# Changing an antibody Fv against excinuclease ABC subunit C

A proline just before the end of the target sequence marked this site, on a short tail near a hydrophobic stretch of beta strand. The target was excinuclease ABC subunit C from Ignavibacteriota, possibly a single domain of it.

Target sequence: METFFTYIIFSPSKNRFYVGSTNDIQRRLNEHNSGQTKSTRPGKPWNLVFLKEFSSKSEAMKLEIKIKKRGIKRFLNDIQPG

Starting antibody Fv: VH: EVQLVESGGGLVQPGKSLKLSCEASGFTVGEAVMHWVRQAPGRGLESVAYIRAYSDKTKYADAVKGRFTVSRDNAKNLLFLQMNILKSEDTAMYYCARQQFWIDYWGQGTMVTVSS VL: DIQMTQSPSSLPASLGDRVTINCQASQDIGYRVNWYQQKPGKAPKLLIYYRLFRADGVPSRFSGSGSGRDSSFTISSLESEDIGSYYCQQMGGSPVTFGPGTKLEIK

A model of the two together, with the target as the first chain:
Amino acid sequence: METFFTYIIFSPSKNRFYVGSTNDIQRRLNEHNSGQTKSTRPGKPWNLVFLKEFSSKSEAMKLEIKIKKRGIKRFLNDIQPG
Amino acid sequence: EVQLVESGGGLVQPGKSLKLSCEASGFTVGEAVMHWVRQAPGRGLESVAYIRAYSDKTKYADAVKGRFTVSRDNAKNLLFLQMNILKSEDTAMYYCARQQFWIDYWGQGTMVTVSS
Amino acid sequence: DIQMTQSPSSLPASLGDRVTINCQASQDIGYRVNWYQQKPGKAPKLLIYYRLFRADGVPSRFSGSGSGRDSSFTISSLESEDIGSYYCQQMGGSPVTFGPGTKLEIK
């Protein structure tokens, strides 16, 4: 079964968040942290702070859009563990 | 720099109460999930209670529900654990811990001994 | 509450050994599994977050793996400074819970 992810990463140095989706979270995080993604290059290194798995690409992208509309910080507040 | 300093531990008799404090610096306690985690001598870590960021919502371990209360004072940057009806099994080192996304900073702990 | 089990409970090992500690949750908790090291007399320290990723400043000999309910923590080549206890922790359910710990000792 193919797996898709919605993820959020955080840059301590820039105090910024980035949200995206991918079918390979390990590869994607490595791409961000090796400077292969232009928009996130200035904020290296990035830490993964949210991960949600889906069985379809469209569902992962829907959550990505929802997070962008909500605001990443506000979304993370909504989902605090416990 | 983030620092957490627990205080208020000591020797107490079963059935009595004790209030622990945690003084935070380098961040605002109301903006982080704050945890109390305990460790009995020679034993593992056990989550006791936590209070959410930006709210007063709390969670408790079953073993302490109804007896312990976590609270905070954002103006003084303090976290508290009120412990009532103490039992010998509550004997432990009590840690204050901060969670931004995961628990990343811990205090050095304060020892609570419940013994007759 | 989500129960966490951990094996082994005690692990004597030699310097340079590859060491693996396993942790299992009572239900699927996603990737919200962390690993902590506690050296004797010290507060715990975060090593691995989200099952897979090293925290800042953690040497590359430490790694995490697994899926579903099952997590593993590995030290690729044991060093004398790695003595202590290791705890897995889940944050996928409420309340958060820790495994019972693994005491790592040099033979």
């Amino acid at each position: 079964m193919e797996t898709f992810f919605t993820y959020i990463i955080f840059s301590p140095s820039k105090n910024r968040f980035y949200v995206g989706s991918t079918n390979d979270i390990q590869r994607r995080l490595n791409e961000h942290n090796s400077g292969q993604t232009k928009s996130t290059r200035p904020g290296k290194p990035w830490n993964l702070v949210f991960l949600k798995e889906f069985s379809s690409k469209s569902e992962a992208m829907k959550l990505e859009i929802k997070i962008k509309k909500r605001g990443i910080k506000r979304f993370l507040n909504d989902i605090q563990p416990g | 720099e983030v620092q957490l300093v627990e205080s208020g531990g000591g020797l107490v008799q079963p059935g009595k109460s004790l209030k622990l404090s945690c003084e935070a610096s380098g961040f605002t306690v109301g903006e982080a999930v704050m945890h109390w985690v305990r460790q009995a001598p020679g034993r593992g870590l056990e989550s006791v209670a936590y209070i959410r960021a930006y709210s007063d919502k709390t969670k408790y371990a079953d073993a302490v529900k109804g007896r312990f209360t976590v609270s905070r004072d954002n103006a003084k940057n303090l976290l508290f654990l009120q412990m009532n009806i103490l039992k010998s099994e509550d004997t432990a080192m009590y840690y204050c811990a901060r969670q931004q996304f995961w628990i990343d900073y811990w205090g050095q702990g304060t020892m609570v001994t419940v013994s007759s | 509450d989500i129960q966490m089990t951990q094996s082994p409970s005690s692990l004597p090992a030699s310097l340079g050994d590859r060491v693996t500690i396993n942790c299992q949750a009572s239900q699927d908790i996603g990737y919200r599994v962390n690993w902590y090291q506690q050296k004797p007399g010290k507060a715990p320290k975060l090593l691995i977050y989200y099952r897979l990723f090293r925290a800042d400043g953690v040497p590359s000999r430490f790694s995490g793996s697994g899926s579903g309910r099952d997590s593993s923590f590995t030290i690729s080549s044991l060093e004398s400074e790695d003595i202590g206890s290791y705890y897995c922790q889940q944050m996928g359910g409420s309340p958060v819970t820790f495994g019972p710990g693994t005491k790592l000792e040099i033979k």

Every structure and binding outcome here was predicted, and none was measured. Numbering runs sequentially along each chain, without an antibody numbering scheme.

In the starting model, heavy-chain CDR-H2 met the target's tail, Gln80 to Gly82. CDR-H3 and light-chain CDR-L2 lay against the strand around target Val49.

Candidate 1. Light-chain Y31F removed the hydroxyl from a CDR-L1 tyrosine resting on target Phe5 and Leu51. The predicted outcome for engagement of the target was essentially no change, and the starting design remained the running best. Phenylalanine kept those contacts and also reached target Glu53, suggesting that the hydroxyl contributed little.

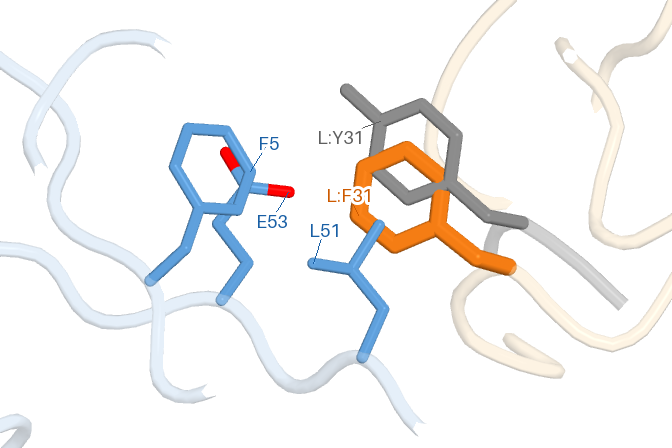
Light-chain Y31F is shown with target Phe5, Leu51 and Glu53, the old side chain in gray, the new in orange and the target residues in blue. These views use one predicted model apiece and draw its polar contacts as dashes; the discussion ignores those that don't recur across predictions.

Candidate 2. Heavy-chain Y50V + light-chain G92E shrank a CDR-H2 tyrosine lying against target Pro81 and Gly82 and replaced a CDR-L3 glycine that had no lasting contact. Modeling suggested that the binder gained affinity, and this became the running best. Valine only grazed Gly82 and glutamate found no partner, but heavy-chain Arg52 and Gln99 formed new hydrogen bonds to the tail's backbone. A smaller side chain may have let the tail settle, although neither change was tested alone.

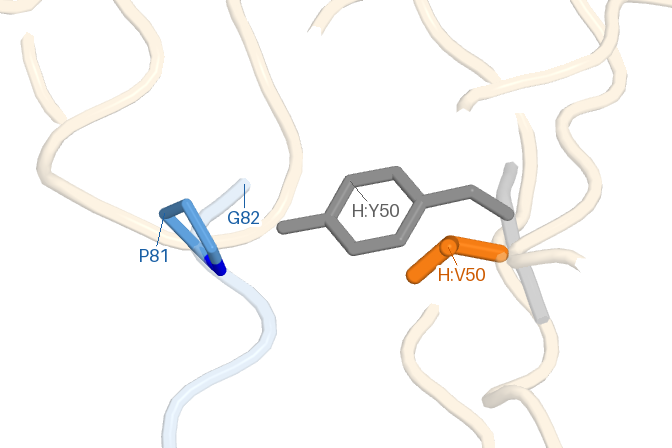
Heavy-chain Y50V is shown with target Pro81 and Gly82.

Candidate 3. Light-chain S94T + P95L altered CDR-L3, where the serine hydrogen-bonded to the backbone of target Gly82 and the proline made no regular contact. When the pair was introduced, the predicted complex was weaker. Threonine bonded to Gly82 through its own backbone, while heavy-chain Arg52 and Gln99 lost their bonds to target Gly82 and Pro81, respectively. Either added branching or the loss of proline's rigidity could have shifted the tail.

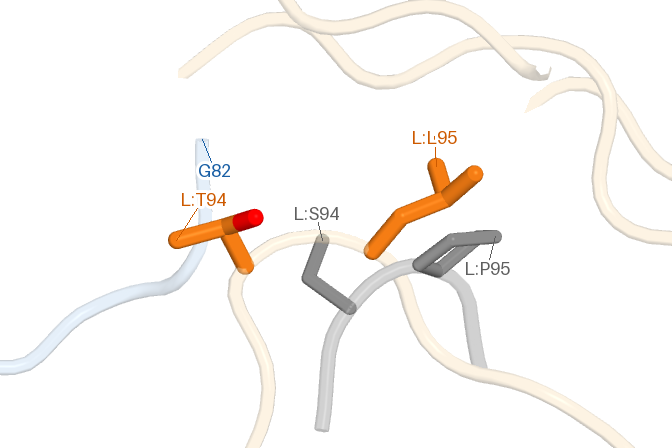
Light-chain S94T + P95L is shown with target Gly82.

Candidate 4. Light-chain R32K + P95E exchanged a CDR-L1 arginine that touched target Pro81, along with the same CDR-L3 proline. The computed outcome was a loss of binding. Neither new residue held on to the target, and the same heavy-chain hydrogen bonds to the tail disappeared. That recurrence hinted that light-chain Pro95 supported the loop's shape, though it was never changed alone.

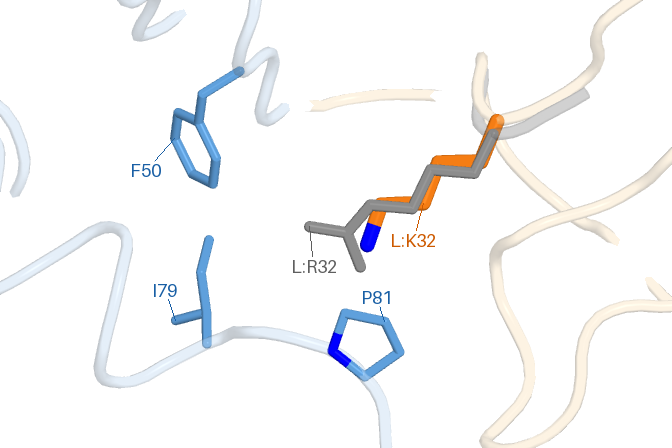
Light-chain R32K is shown with target Phe50, Ile79 and Pro81.

Candidate 5. Heavy-chain F101I + light-chain Y31L made two aromatic residues aliphatic. The CDR-H3 phenylalanine had lain against target Phe10, Phe17 and Val49, and the tyrosine against Phe5 and Leu51. Modeling suggested that the binder lost a great deal of affinity. Isoleucine retained only Val49, whereas leucine kept the tyrosine's partners. Flat rings may cover these hydrophobic surfaces better than branched side chains, but the loss could not be assigned to either change.

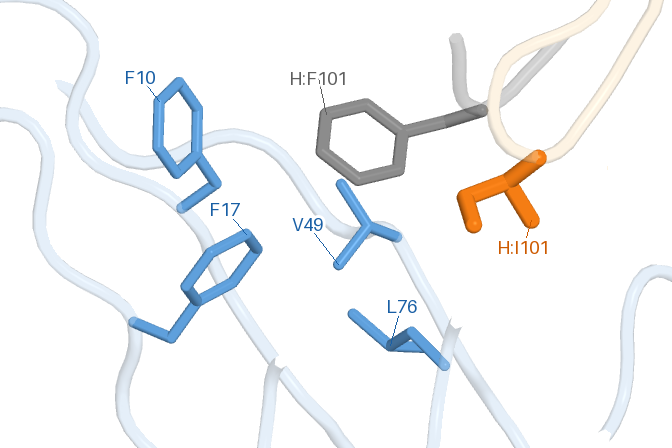
Heavy-chain F101I is shown with target Phe10, Phe17, Val49 and Leu76.

Candidate 6. Heavy-chain Y54K + light-chain E92Y replaced a CDR-H2 tyrosine touching target Asn77 and the still unpartnered glutamate. With these changes, the modeled complex was weaker. Lysine only brushed Asn77, the new tyrosine found no stable contact, and heavy-chain Phe101 parted from target Phe10. Both changes made the antibody more positive, but the contacts offered no clear cause.

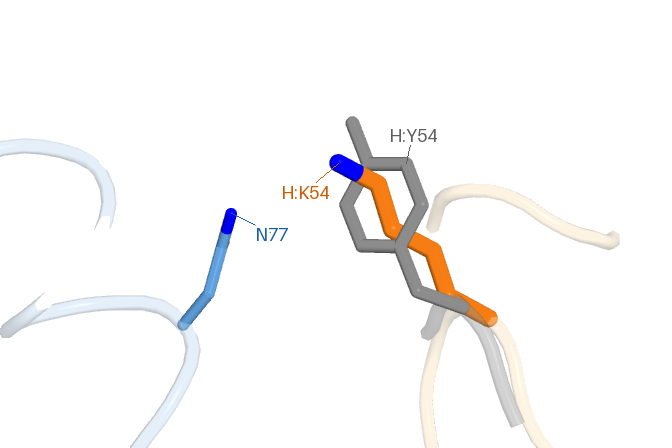
Heavy-chain Y54K is shown with target Asn77.

Candidate 7. Light-chain G93N + S94F enlarged a CDR-L3 glycine that skimmed target Gly82 and the serine that hydrogen-bonded to it. The predicted result for engagement was a loss. Asparagine made no persistent contact, and phenylalanine, lacking a hydroxyl, only grazed target Pro81 and Gly82. Heavy-chain hydrogen bonds to target Gln80 and Pro81 also vanished, so the added bulk may have displaced the tail.

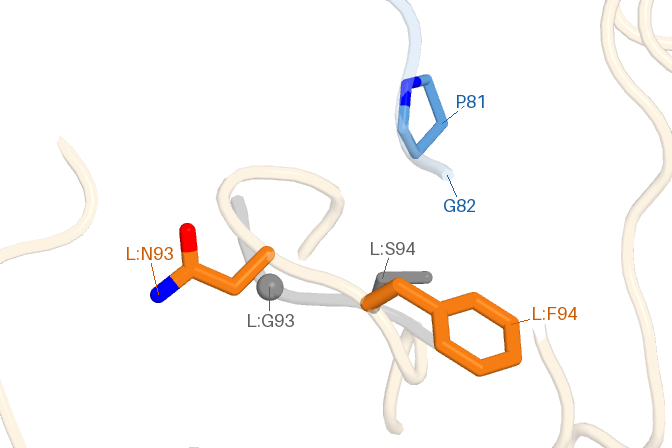
Light-chain G93N + S94F is shown with target Pro81 and Gly82.

Candidate 8. Heavy-chain D56S + F101Y changed a noncontacting CDR-H2 aspartate and added a hydroxyl to the ring facing target Phe10, Phe17 and Val49. Modeling suggested that the binder retained its affinity, and candidate 2 stayed the running best. Tyrosine touched only Val49, just as isoleucine had. Losing contact with the target's phenylalanines was therefore unlikely, by itself, to explain candidate 5.

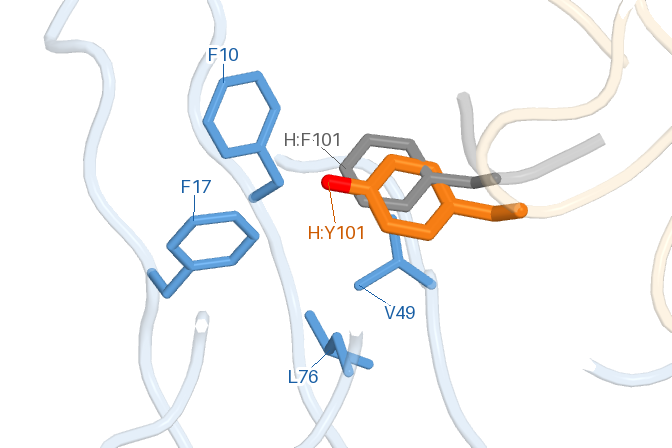
Heavy-chain F101Y is shown with target Phe10, Phe17, Val49 and Leu76.

Candidate 9. Heavy-chain R52K + F101W swapped the arginine bonded to the backbone of target Gln80 and Gly82 and enlarged the same CDR-H3 ring. When both were introduced, the predicted complex was about as tight as before, and neither was kept. Lysine preserved the hydrogen bonds, apparently serving as an alternative donor. Tryptophan kept phenylalanine's partners and added target Leu76, a reminder that wider contact need not improve a design.

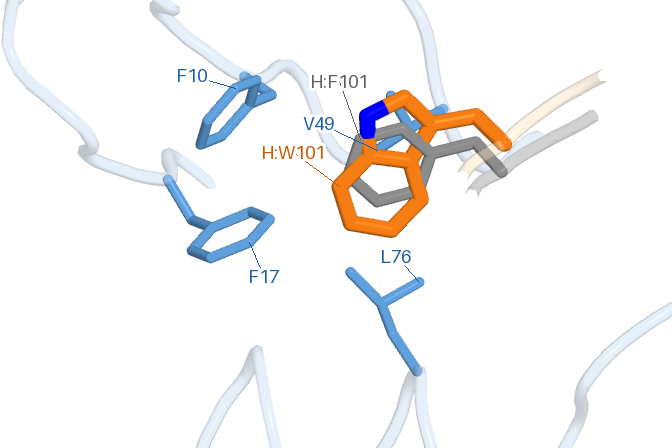
Heavy-chain F101W is shown with target Phe10, Phe17, Val49 and Leu76.

Candidate 10. Heavy-chain F101P alone replaced the ring on target Phe10, Phe17 and Val49. The outcome for predicted binding was a large loss. The antibody could not be placed reliably on the target, so no new contacts could be read. Proline removes both the aromatic surface and the backbone NH, and its restricted geometry may have distorted CDR-H3.

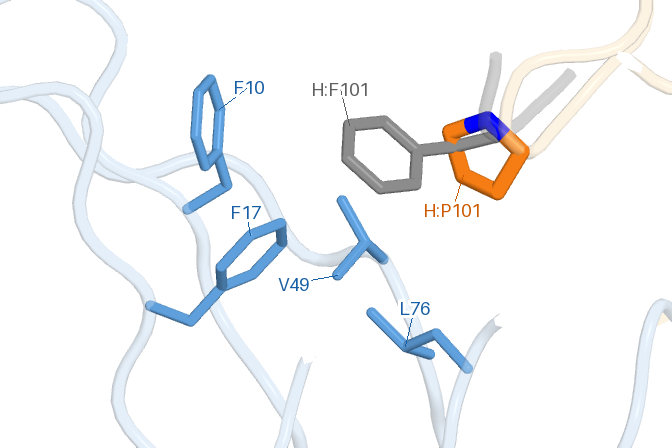
Heavy-chain F101P is shown with target Phe10, Phe17, Val49 and Leu76.

Candidate 11. Heavy-chain F101Y + light-chain V96Y changed that ring again, together with a CDR-L3 valine touching target Gly82. Modeling indicated that the binder gained affinity, making this the running best. Heavy-chain Tyr101 again touched only target Val49, while light-chain Tyr96 lay against target Pro81, joined by heavy-chain Val33 and Val50. Aromatic faces pair well with proline rings. Since F101Y had appeared in a neutral candidate, V96Y was the likelier contributor, though it was not isolated.

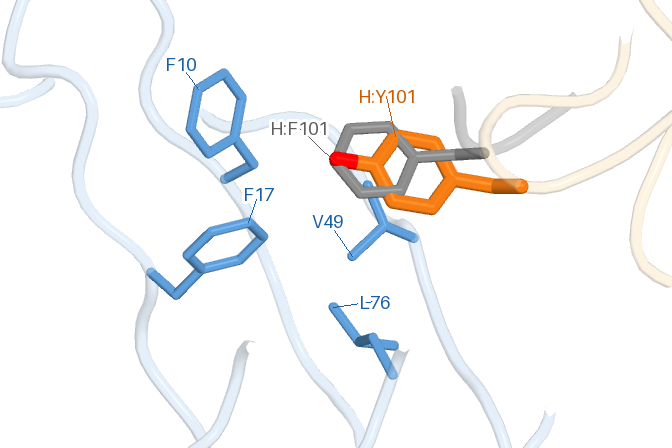
Heavy-chain F101Y is shown with target Phe10, Phe17, Val49 and Leu76.

Candidate 12. Light-chain R32N + F53V shortened two side chains. The arginine now hydrogen-bonded to the backbone of target Leu51 and formed a salt bridge with Glu53, close to the positive Lys52. The CDR-L2 phenylalanine covered target Ile25, Gln26, Leu29 and Leu48. With the pair in place, the computed complex was weaker. Asparagine made no lasting contact and valine merely brushed Leu48, so both were plausibly too short.

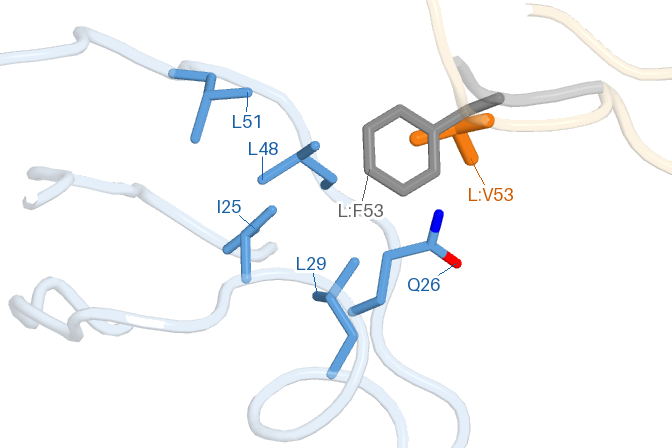
Light-chain F53V is shown with target Ile25, Gln26, Leu29, Leu48 and Leu51.

Candidate 13. Light-chain L52F + Y96W enlarged a CDR-L2 leucine that grazed target Gln26 and the tyrosine on target Pro81. The expected effect on engagement was a loss. Phenylalanine found no regular partner, while tryptophan stayed on Pro81. Its larger ring may have fitted less well, but the contacts did not explain the result.

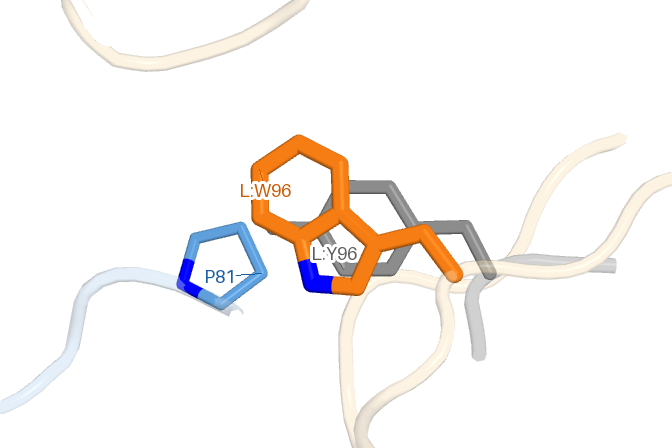
Light-chain Y96W is shown with target Pro81.

Candidate 14. Light-chain R32Q put a neutral amide in place of the arginine beside target Leu51, Lys52 and Glu53. Modeling suggested that the binder gained affinity, and this became the running best. Glutamine gave up the salt bridge but kept the Leu51 backbone bond that asparagine had missed. Light-chain Tyr31 gained a backbone hydrogen bond to target Glu53, and light-chain Glu92, carried since candidate 2, formed a salt bridge with target Lys52. Removing a positive charge probably eased repulsion and let that lysine pair up.

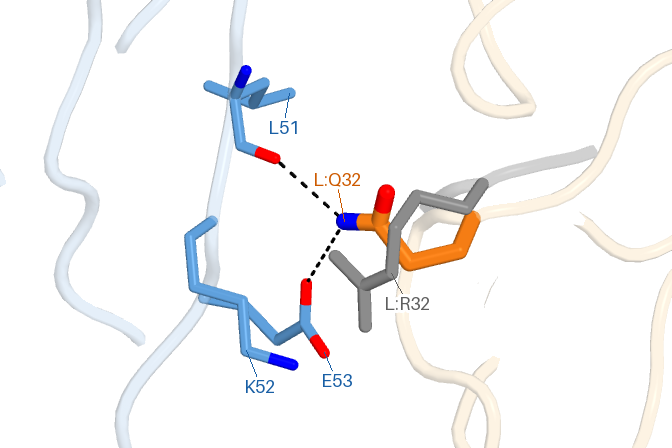
Light-chain R32Q is shown with target Leu51, Lys52 and Glu53.

Candidate 15. Heavy-chain Y54D replaced a tyrosine that by now scarcely reached target Asn77. When it was introduced, the predicted complex was about as tight, leaving the running best in place. Aspartate made no stable contact, and heavy-chain Arg52 traded its backbone bond with target Pro81 for bonds with Asn77 and Asp78. The ring appeared dispensable in this setting.

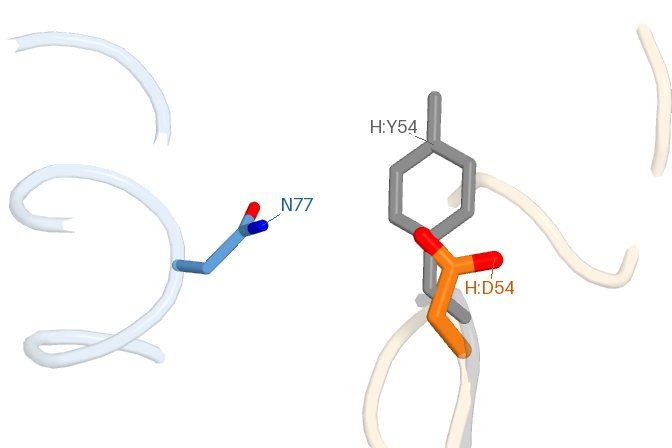
Heavy-chain Y54D is shown with target Asn77.

Candidate 16. Heavy-chain T58I changed a CDR-H2 threonine in marginal contact with target Gly82. The modeled outcome for binding was no appreciable change, and it was not carried forward. Isoleucine did not engage the target, and light-chain Ser94 no longer rested on target Pro81. The changed position seemed too peripheral to matter much.

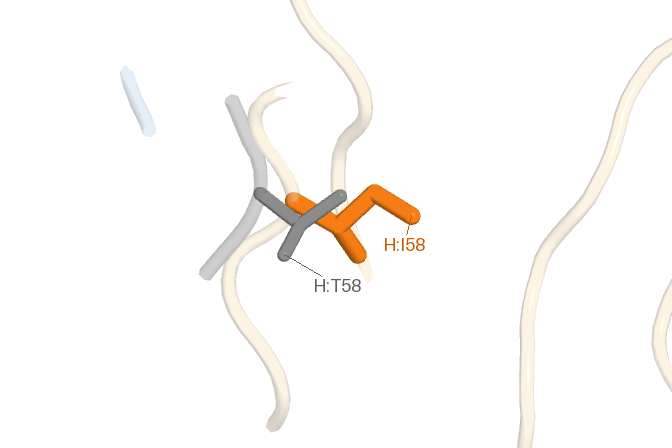
Heavy-chain T58I is shown with no target residue near enough to draw.

The overall best was candidate 14, carrying heavy-chain Y50V + F101Y and light-chain R32Q + G92E + V96Y. It was predicted to bind far better than the starting design, with a confidently modeled interface.

Final antibody Fv: VH: EVQLVESGGGLVQPGKSLKLSCEASGFTVGEAVMHWVRQAPGRGLESVAVIRAYSDKTKYADAVKGRFTVSRDNAKNLLFLQMNILKSEDTAMYYCARQQYWIDYWGQGTMVTVSS VL: DIQMTQSPSSLPASLGDRVTINCQASQDIGYQVNWYQQKPGKAPKLLIYYRLFRADGVPSRFSGSGSGRDSSFTISSLESEDIGSYYCQQMEGSPYTFGPGTKLEIK

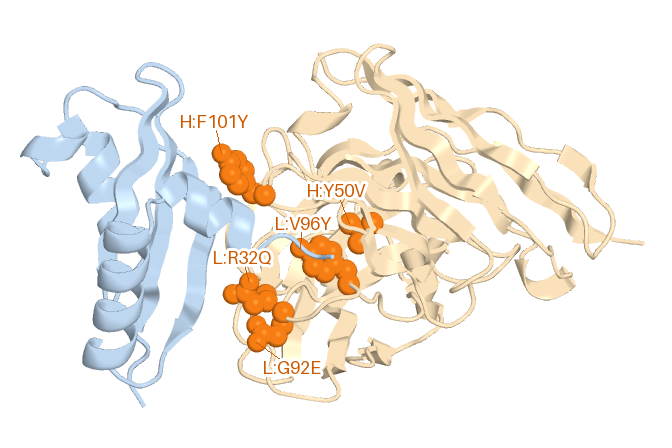
The final complex is shown with the target in pale blue, the binder in pale orange and the side chains that differ from the start as orange spheres.

At the target's tail, the predictions favored hydrophobic packing around Pro81, supplied by heavy-chain Val33 and Val50 and light-chain Tyr96. They also favored hydrogen-bond donors for the tail's backbone: arginine or lysine at heavy-chain 52 and a small serine at light-chain 94.

Along the strands and nearby helix, they favored aromatic side chains at heavy-chain 101 against target Val49, at light-chain 31 against target Phe5 and Leu51, and at light-chain 53 against target Leu29 and Leu48. Near target Lys52, the preferred arrangement was a neutral glutamine at light-chain 32, long enough to reach the strand's backbone, with glutamate at light-chain 92.

The predictions argued most clearly against proline at heavy-chain 101. On the less certain evidence of paired changes, they also discouraged making the interface rings aliphatic, replacing light-chain Pro95, adding bulk at light-chain 93 and 94, and enlarging light-chain Tyr96 to tryptophan.